Client: The target is a DUF2267 domain-containing protein from Halobacteria: MTMLVDAVRRHAEYESDEEARDAVEAVLAALDRRIAKGEVQDLVEALPQKWEVPDREEVPEEATPLDQDEFVEYVAERAGVDRERAYDYVESVFGGMADVAPEEFDRAATQFSPDYERLLVDVDIEVSLE

The starting nanobody is: EVQLVESGGGTVQPGGSLRLSCEVSGTDIRILASGWDRQAPGKQRELVATISLIGLKIYADSVKGRFAISRDKDKNTVYLEMNNLKPEDTAVYYCDVETRNDRTGEVYHSWGQGTQVTVSS

Backbone model:
């Protein structure tokens, strides 16, 4: 059993579980702005333990086509960190989500533009069709 | 708008190996998933293997452990290494890709012309 916070902390250095949780919440809010809310909900429901998208009703109903830089800046603003740290947050949260919910994260990732490539690290996971 | 160039099929004896290739090209495309379907005479087309955007590899149970899918992102090429081939692997193998046109946002599903693989003594 792998918790999301544990997976996230394997992808970057965090001072505490609390900081890693804050990173997850900031990235979820950015995802809710950037991709279809149904895909965000499917992803959240596939994560171990319960997560909720913060302040969901304050986010526009239709997705905003943020580029990678704008996405990272949104995370920086929500988390109260500088841009370099926000980049670490995004990279590690994406990595953690891919580790624990690969199928759902893959579907969400198909909505990103190509400039996101550097934030997406390939997983080493094989599954069977049943 | 999307073009697929398939290669690598042929005839081998049981236990033999083959490697299929599929090079994907087109303007303003991004590969979301790529892989192989197959269709044997008198049977329905079935998925063999797929590699997703984030590298998740998905195999049919019948080929798991014998086939290996991989890709070269720089060349937009997907490969299927087929080992320990059996007569029941005899089929036409179709490159099967899902792409997005990054300019329009449209998603396309494309199949190649097919490559015959025959496993017989």
């Amino acid at each position: 059993m792998t918790m999301l916070v544990d997976a996230v902390r394997r992808h970057a250095e965090y001072e505490s579980d609390e900081e890693a949780r804050d990173a997850v919440e900031a990235v979820l809010a950015a995802l809710d702005r950037r991709i279809a809310k149904g895909e965000v909900q499917d992803l959240v429901e596939a994560l171990p333990q319960k997560w909720e998208v913060p302040d969901r009703e304050e986010v526009p109903e239709e997705a905003t086509p943020l580029d990678q830089d704008e996405f990272v800046e949104y995370v920086a603003e929500r988390a109260g960190v500088d841009r370099e740290r926000a980049y670490d947050y995004v990279e590690s949260v994406f990595g953690g989500m891919a580790d624990v919910a690969p199928e759902e994260f893959d579907r969400a990732a198909t909505q990103f533009s190509p400039d996101y490539e550097r934030l997406l690290v390939d997983v080493d996971i094989e599954v069977s069709l049943e | 708008e999307v073009q697929l160039v398939e290669s690598g099929g042929g005839t081998v004896q049981p236990g033999g190996s083959l490697r299929l290739s599929c090079e994907v090209s087109g303007t303003d495309i991004r590969i979301l998933a790529s892989g192989w379907d197959r269709q044997a005479p008198g049977k329905q087309r079935e998925l063999v293997a797929t590699i997703s955007l984030i590298g998740l590899k998905i195999y049919a149970d019948s080929v798991k452990g014998r086939f290996a899918i991989s890709r070269d992102k720089d060349k937009n090429t997907v490969y299927l290494e087929m080992n320990n081939l059996k007569p029941e692997d005899t089929a036409v193998y179709y490159c099967d890709v899902e792409t997005r046109n990054d300019r329009t946002g449209e998603v396309y599903h494309s199949w190649g012309q097919g490559t015959q693989v025959t496993v017989s003594s």

Consultant: All structures and binding effects discussed here are predicted by computation rather than measured.

Client: The first trial makes S52Y/L56I in the binder's CDR2, numbering sequentially along each chain. What happens?

Consultant: The pair is predicted to weaken binding. S52 hydrogen-bonds to target D106, which Y52 only grazes. L56 rests against target E103 and I125, whereas I56 meets P102, E103 and D106. Binder I54, I58 and D61 also lose contacts. Neither edit can be blamed alone, and the starting design remains the reference, meaning the best so far.

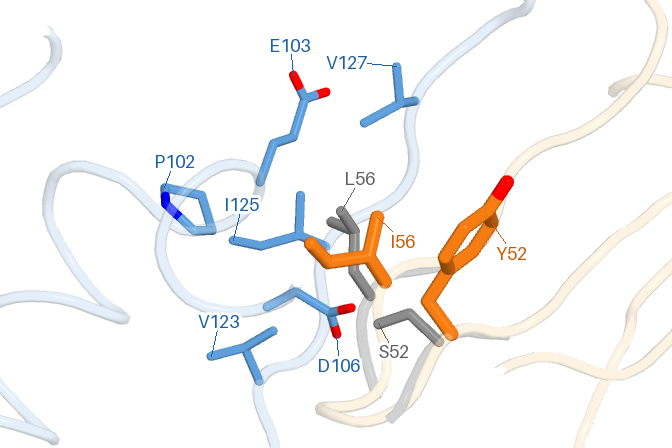
S52Y/L56I near target P102, E103, D106 and I125, with old side chains gray, new ones orange and target residues blue. Throughout, dashed lines are the polar contacts of just the one model drawn; the text follows the consensus of the predictions, so the two can differ.

Client: What about R30V in CDR1?

Consultant: Predicted binding is essentially unchanged, so the reference stays. Valine still touches target P114 but gives up arginine's hydrogen bonds to the target backbone at T110 and F112. Elsewhere, binder I54 and L56 gain packing while Y59 loses backbone bonds, so gains may offset losses.

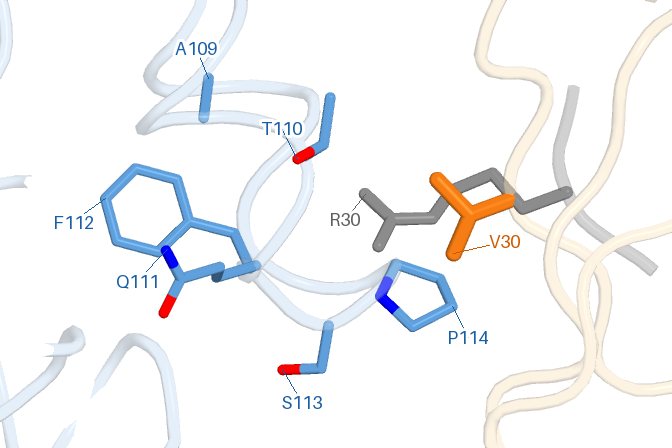
R30V beside target T110, F112, S113 and P114.

Client: How does L53V in CDR2 fare?

Consultant: It is predicted to impair binding. L53 lies against target A109 and T110, and its backbone hydrogen-bonds to D106. Valine keeps only the A109 contact, suggesting that it is too short to cover this stretch of helix.

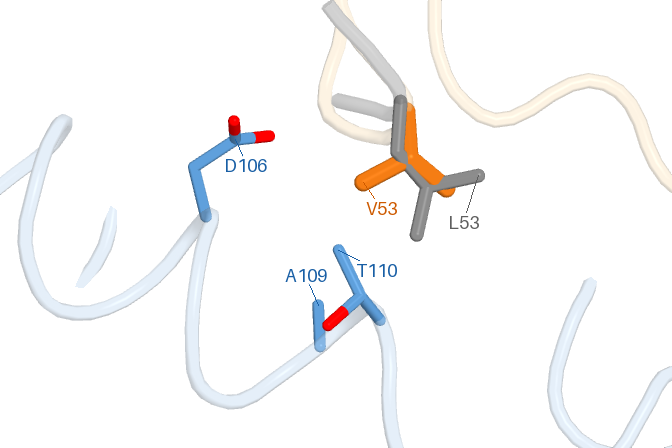
L53V with target D106, A109 and T110.

Client: And L56F/I58L, both in CDR2?

Consultant: Together they are predicted to weaken binding greatly. In the reference, L56 contacts target E103 and I125, while I58 contacts V127 and L129. The variant has no reliable modelled placement, so its contacts are unknown. The aromatic ring may fit poorly, but the edits cannot be separated.

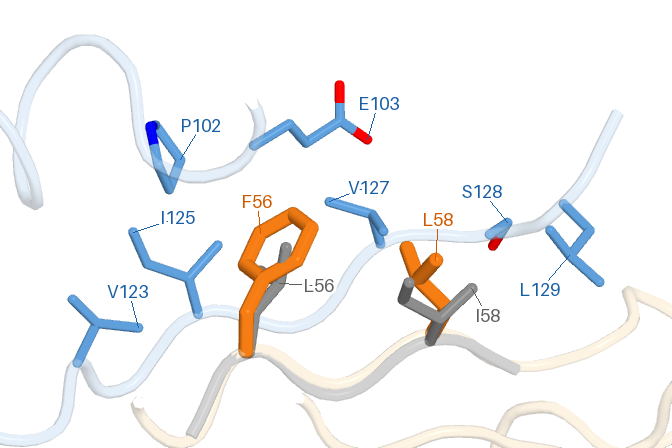
L56F/I58L laid onto the reference pose, near target E103, I125, V127 and L129.

Client: What does L56W do by itself?

Consultant: This edit is predicted to impair binding severely, again leaving no trustworthy bound structure. I infer that the space leucine occupies between target E103 and I125 cannot accommodate a large, rigid indole.

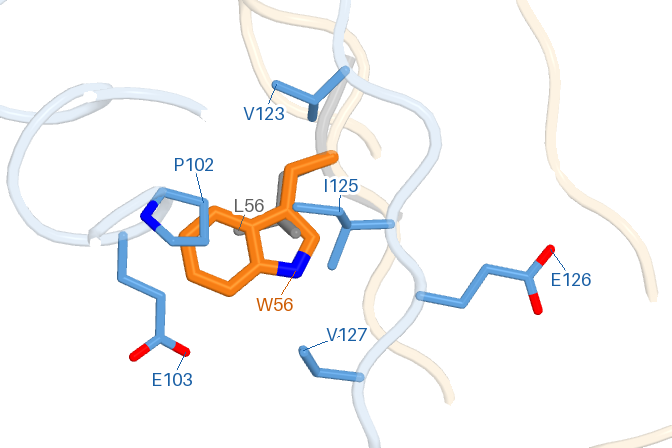
L56W laid onto the reference pose, near target P102, E103, I125 and V127.

Client: Suppose the binder takes L56Q/D102E, spanning CDR2 and CDR3?

Consultant: Binding is predicted to weaken sharply, and the nanobody's position becomes uncertain. Glutamine puts a polar amide where leucine meets nonpolar target I125, while glutamate lengthens the binder side chain that touches target P114. Lost hydrophobic packing is plausible, though either edit could be responsible.

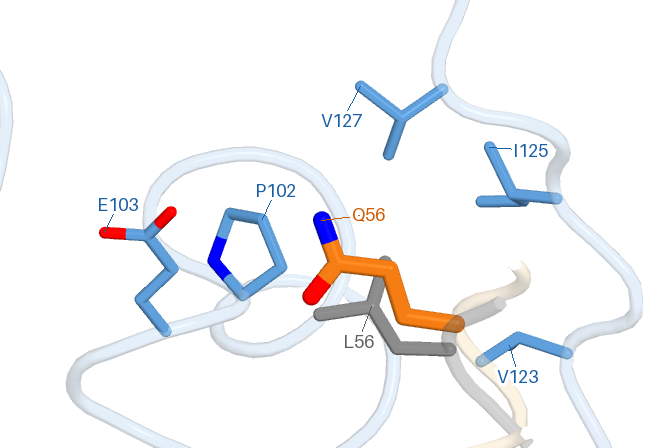
L56Q among target P102, E103, I125 and V127.

Client: What comes of Y59I, at the end of CDR2?

Consultant: It is predicted to improve binding and enters the reference. Both residues touch target E126 and form backbone hydrogen bonds with V127 and L129, pairing with a target strand. Isoleucine's preference for strand geometry might help, but the contacts do not explain the gain; binder I58 even loses its contact with target V127.

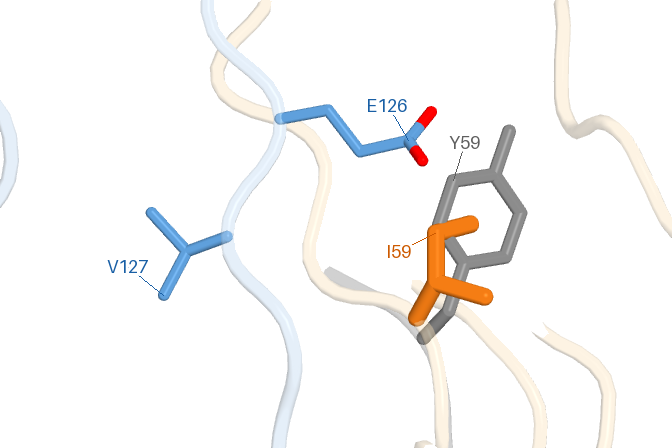
Y59I alongside target E126 and V127.

Client: How about G55L in CDR2?

Consultant: That is predicted to impair binding greatly. G55 only brushes target D122, V123 and I125, and the variant cannot be placed with confidence. Glycine may permit a backbone turn or close approach that leucine cannot, so sparse contacts need not mean spare room.

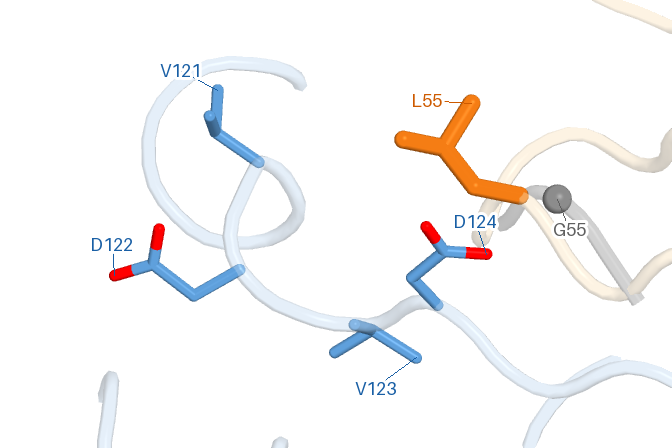
G55L next to target V121, D122, V123 and D124.

Client: What is the effect of I58R?

Consultant: The edit is predicted to strengthen binding, so the reference now carries I58R/Y59I. Where I58 touches only target L129, arginine reaches both V127 and L129. Its long hydrocarbon stem probably supplies that packing while letting the charged tip stay exposed.

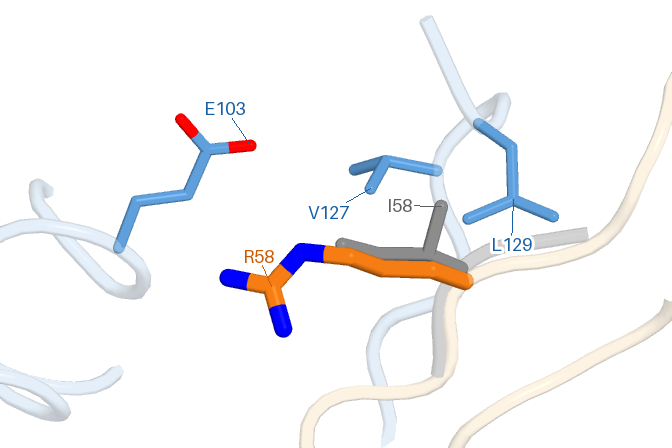
I58R with target E103, V127 and L129.

Client: And K57L, next door in the binder?

Consultant: It is predicted to weaken binding substantially. Leucine retains lysine's backbone hydrogen bonds to target I125 and V127 and its packing against E126, so the contacts leave the loss unexplained. One possibility is that a positive charge suits this acidic strand even without a salt bridge.

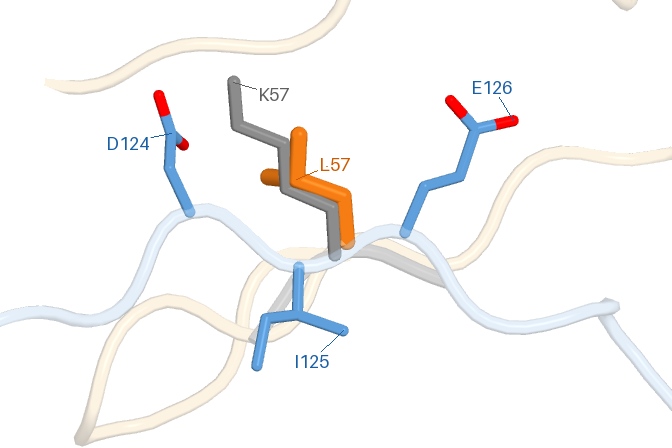
K57L beside target D124, I125 and E126.

Client: What happens with S52L/R58K in CDR2?

Consultant: The combination is predicted to improve binding, and both edits pass into the reference. L52 packs against target D106 in place of serine's hydrogen bond. K58 keeps the contacts with target V127 and L129 and adds a salt bridge to E103. Lysine thus seems to suit both the nonpolar strand residues and the nearby acid, although this trial cannot divide the credit.

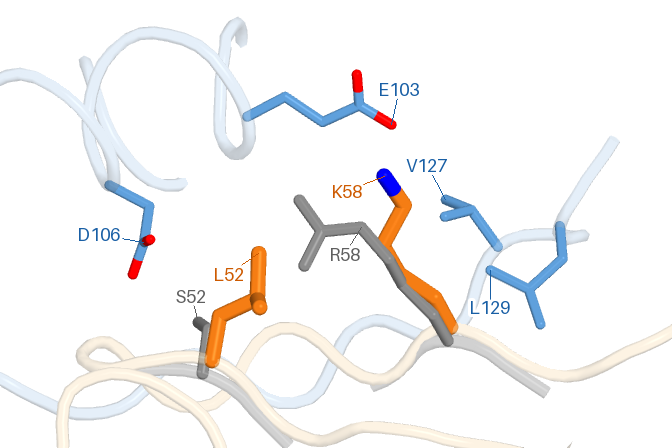
S52L/R58K with target E103, D106, V127 and L129.

Client: From there, what does K58I do?

Consultant: Restoring isoleucine is predicted to impair binding, so K58 stays. Packing against target V127 and L129 survives, but the E103 salt bridge disappears, and binder I54, L56 and D61 lose contacts too. This single edit supports a preference for lysine over isoleucine, plausibly because of its charge and reach.

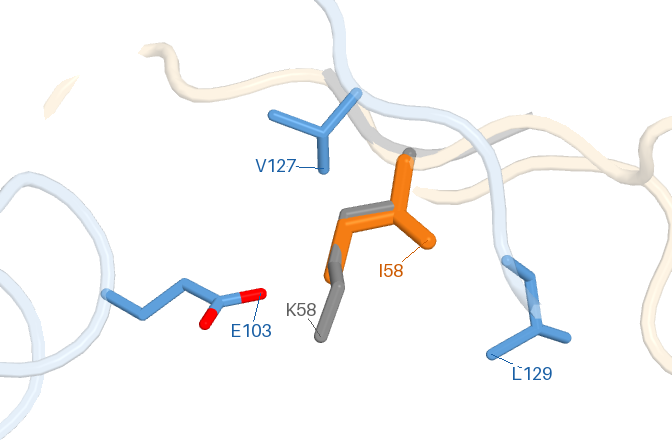
K58I near target E103, V127 and L129.

Client: How does I54K in CDR2 turn out?

Consultant: It is predicted to weaken binding drastically. I54 nestles among target A98, P102, F105, D106 and V123. Lysine preserves the backbone hydrogen bonds to D106 and V123 but turns toward target A109, L120 and D122, hydrogen-bonding to the L120 backbone and forming a salt bridge with D122. Those polar gains apparently cannot repay the cost of vacating a largely hydrophobic pocket.

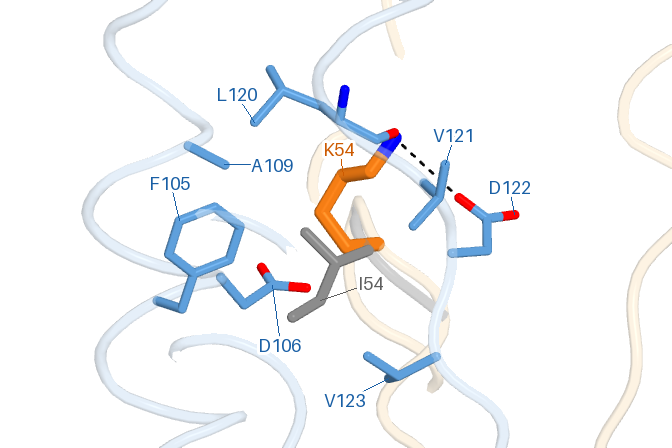
I54K among target F105, D106, L120, D122 and V123.

Client: And I54N at the same position?

Consultant: Asparagine is also predicted to impair binding severely. No dependable bound arrangement emerges, so its contacts cannot be described. It is close to isoleucine in size and uncharged, which suggests that the pocket needs nonpolar character as well as fit.

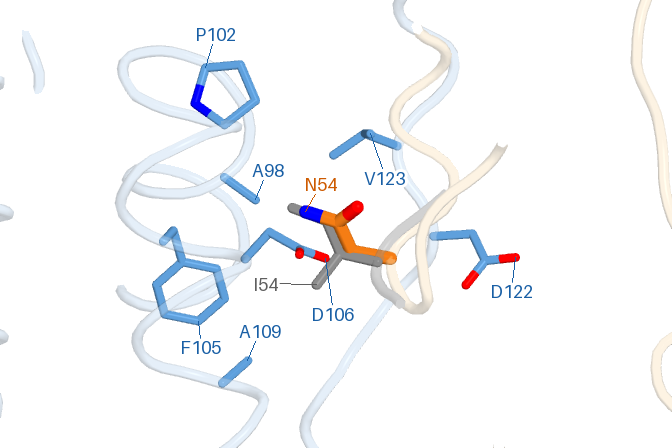
I54N laid onto the reference pose, near target A98, P102, F105 and V123.

Client: What about I59M?

Consultant: It is predicted to leave binding about the same, and the reference keeps I59. Methionine makes the same contact with target E126 and the same backbone bonds to V127 and L129. A branched side chain therefore seems unnecessary for this strand pairing.

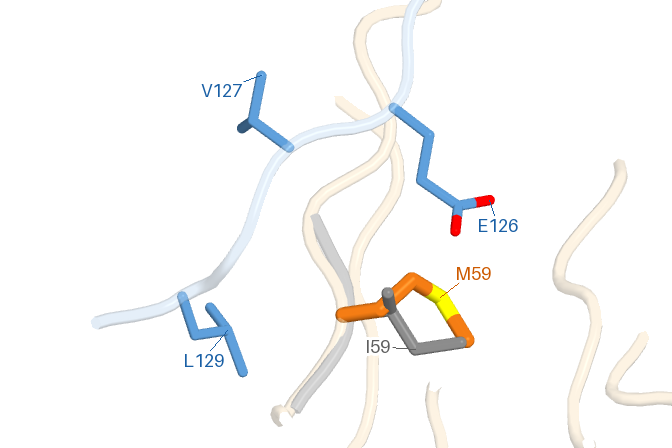
I59M alongside target E126, V127 and L129.

Client: How does L53T compare with the reference?

Consultant: Binding is predicted to weaken. Threonine keeps the backbone bond to target D106 and the contacts with A109 and T110, though binder I54 loses touch with target A98. Like valine, threonine is shorter than leucine and branches near the backbone, so it may cover the helix less well.

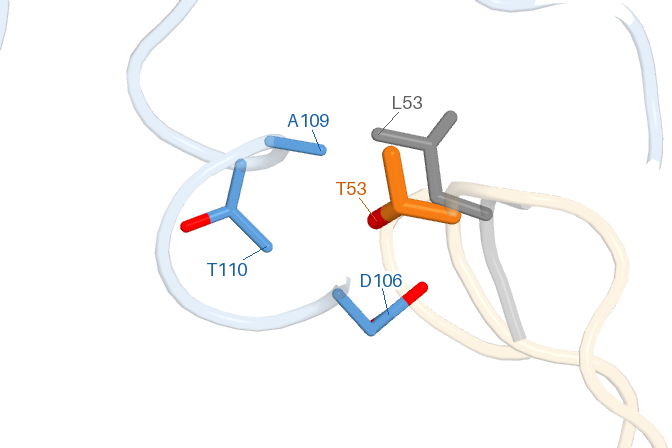
L53T with target D106, A109 and T110.

Client: Which design is best overall?

Consultant: The one carrying S52L/I58K/Y59I. Together these edits are predicted to strengthen binding greatly over the start, with a confidently modelled interface. Its sequence is: EVQLVESGGGTVQPGGSLRLSCEVSGTDIRILASGWDRQAPGKQRELVATILLIGLKKIADSVKGRFAISRDKDKNTVYLEMNNLKPEDTAVYYCDVETRNDRTGEVYHSWGQGTQVTVSS

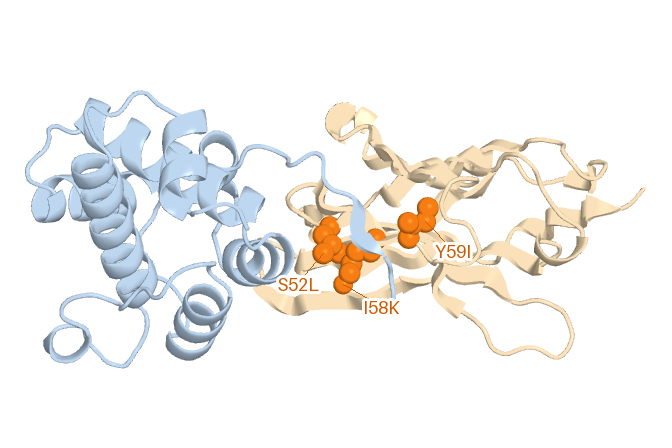
The whole final complex, with the target pale blue, the binder pale orange and the S52L/I58K/Y59I side chains as orange spheres.

Client: So what does this target want from a binder?

Consultant: The predictions favor a CDR2 that covers the target's helical surface while pairing, through the backbone at binder positions 57 and 59, with target I125, V127 and L129. They favor nonpolar side chains at the center: binder I54 in the pocket around target F105 and V123, L53 against A109 and T110, and L56 against P102, E103, I125 and V127, with glycine kept at 55.

Along the binder's strand, they favor lysine at 57, a long positive side chain at 58 near target E103, and isoleucine or methionine at 59. Leucine is compatible with position 52, though its own contribution is unresolved. At the edges, binder R30 tolerates valine, while R71 and K73 form modelled salt bridges to target D122, K73 also reaching E117; their importance is untested.

The predictions argue against polar or charged replacements at 54, short branched residues at 53, leucine at 55 or 57, and bulky aromatics at 56. Above all, they discourage trading the hydrophobic fit at 54 for a new salt bridge.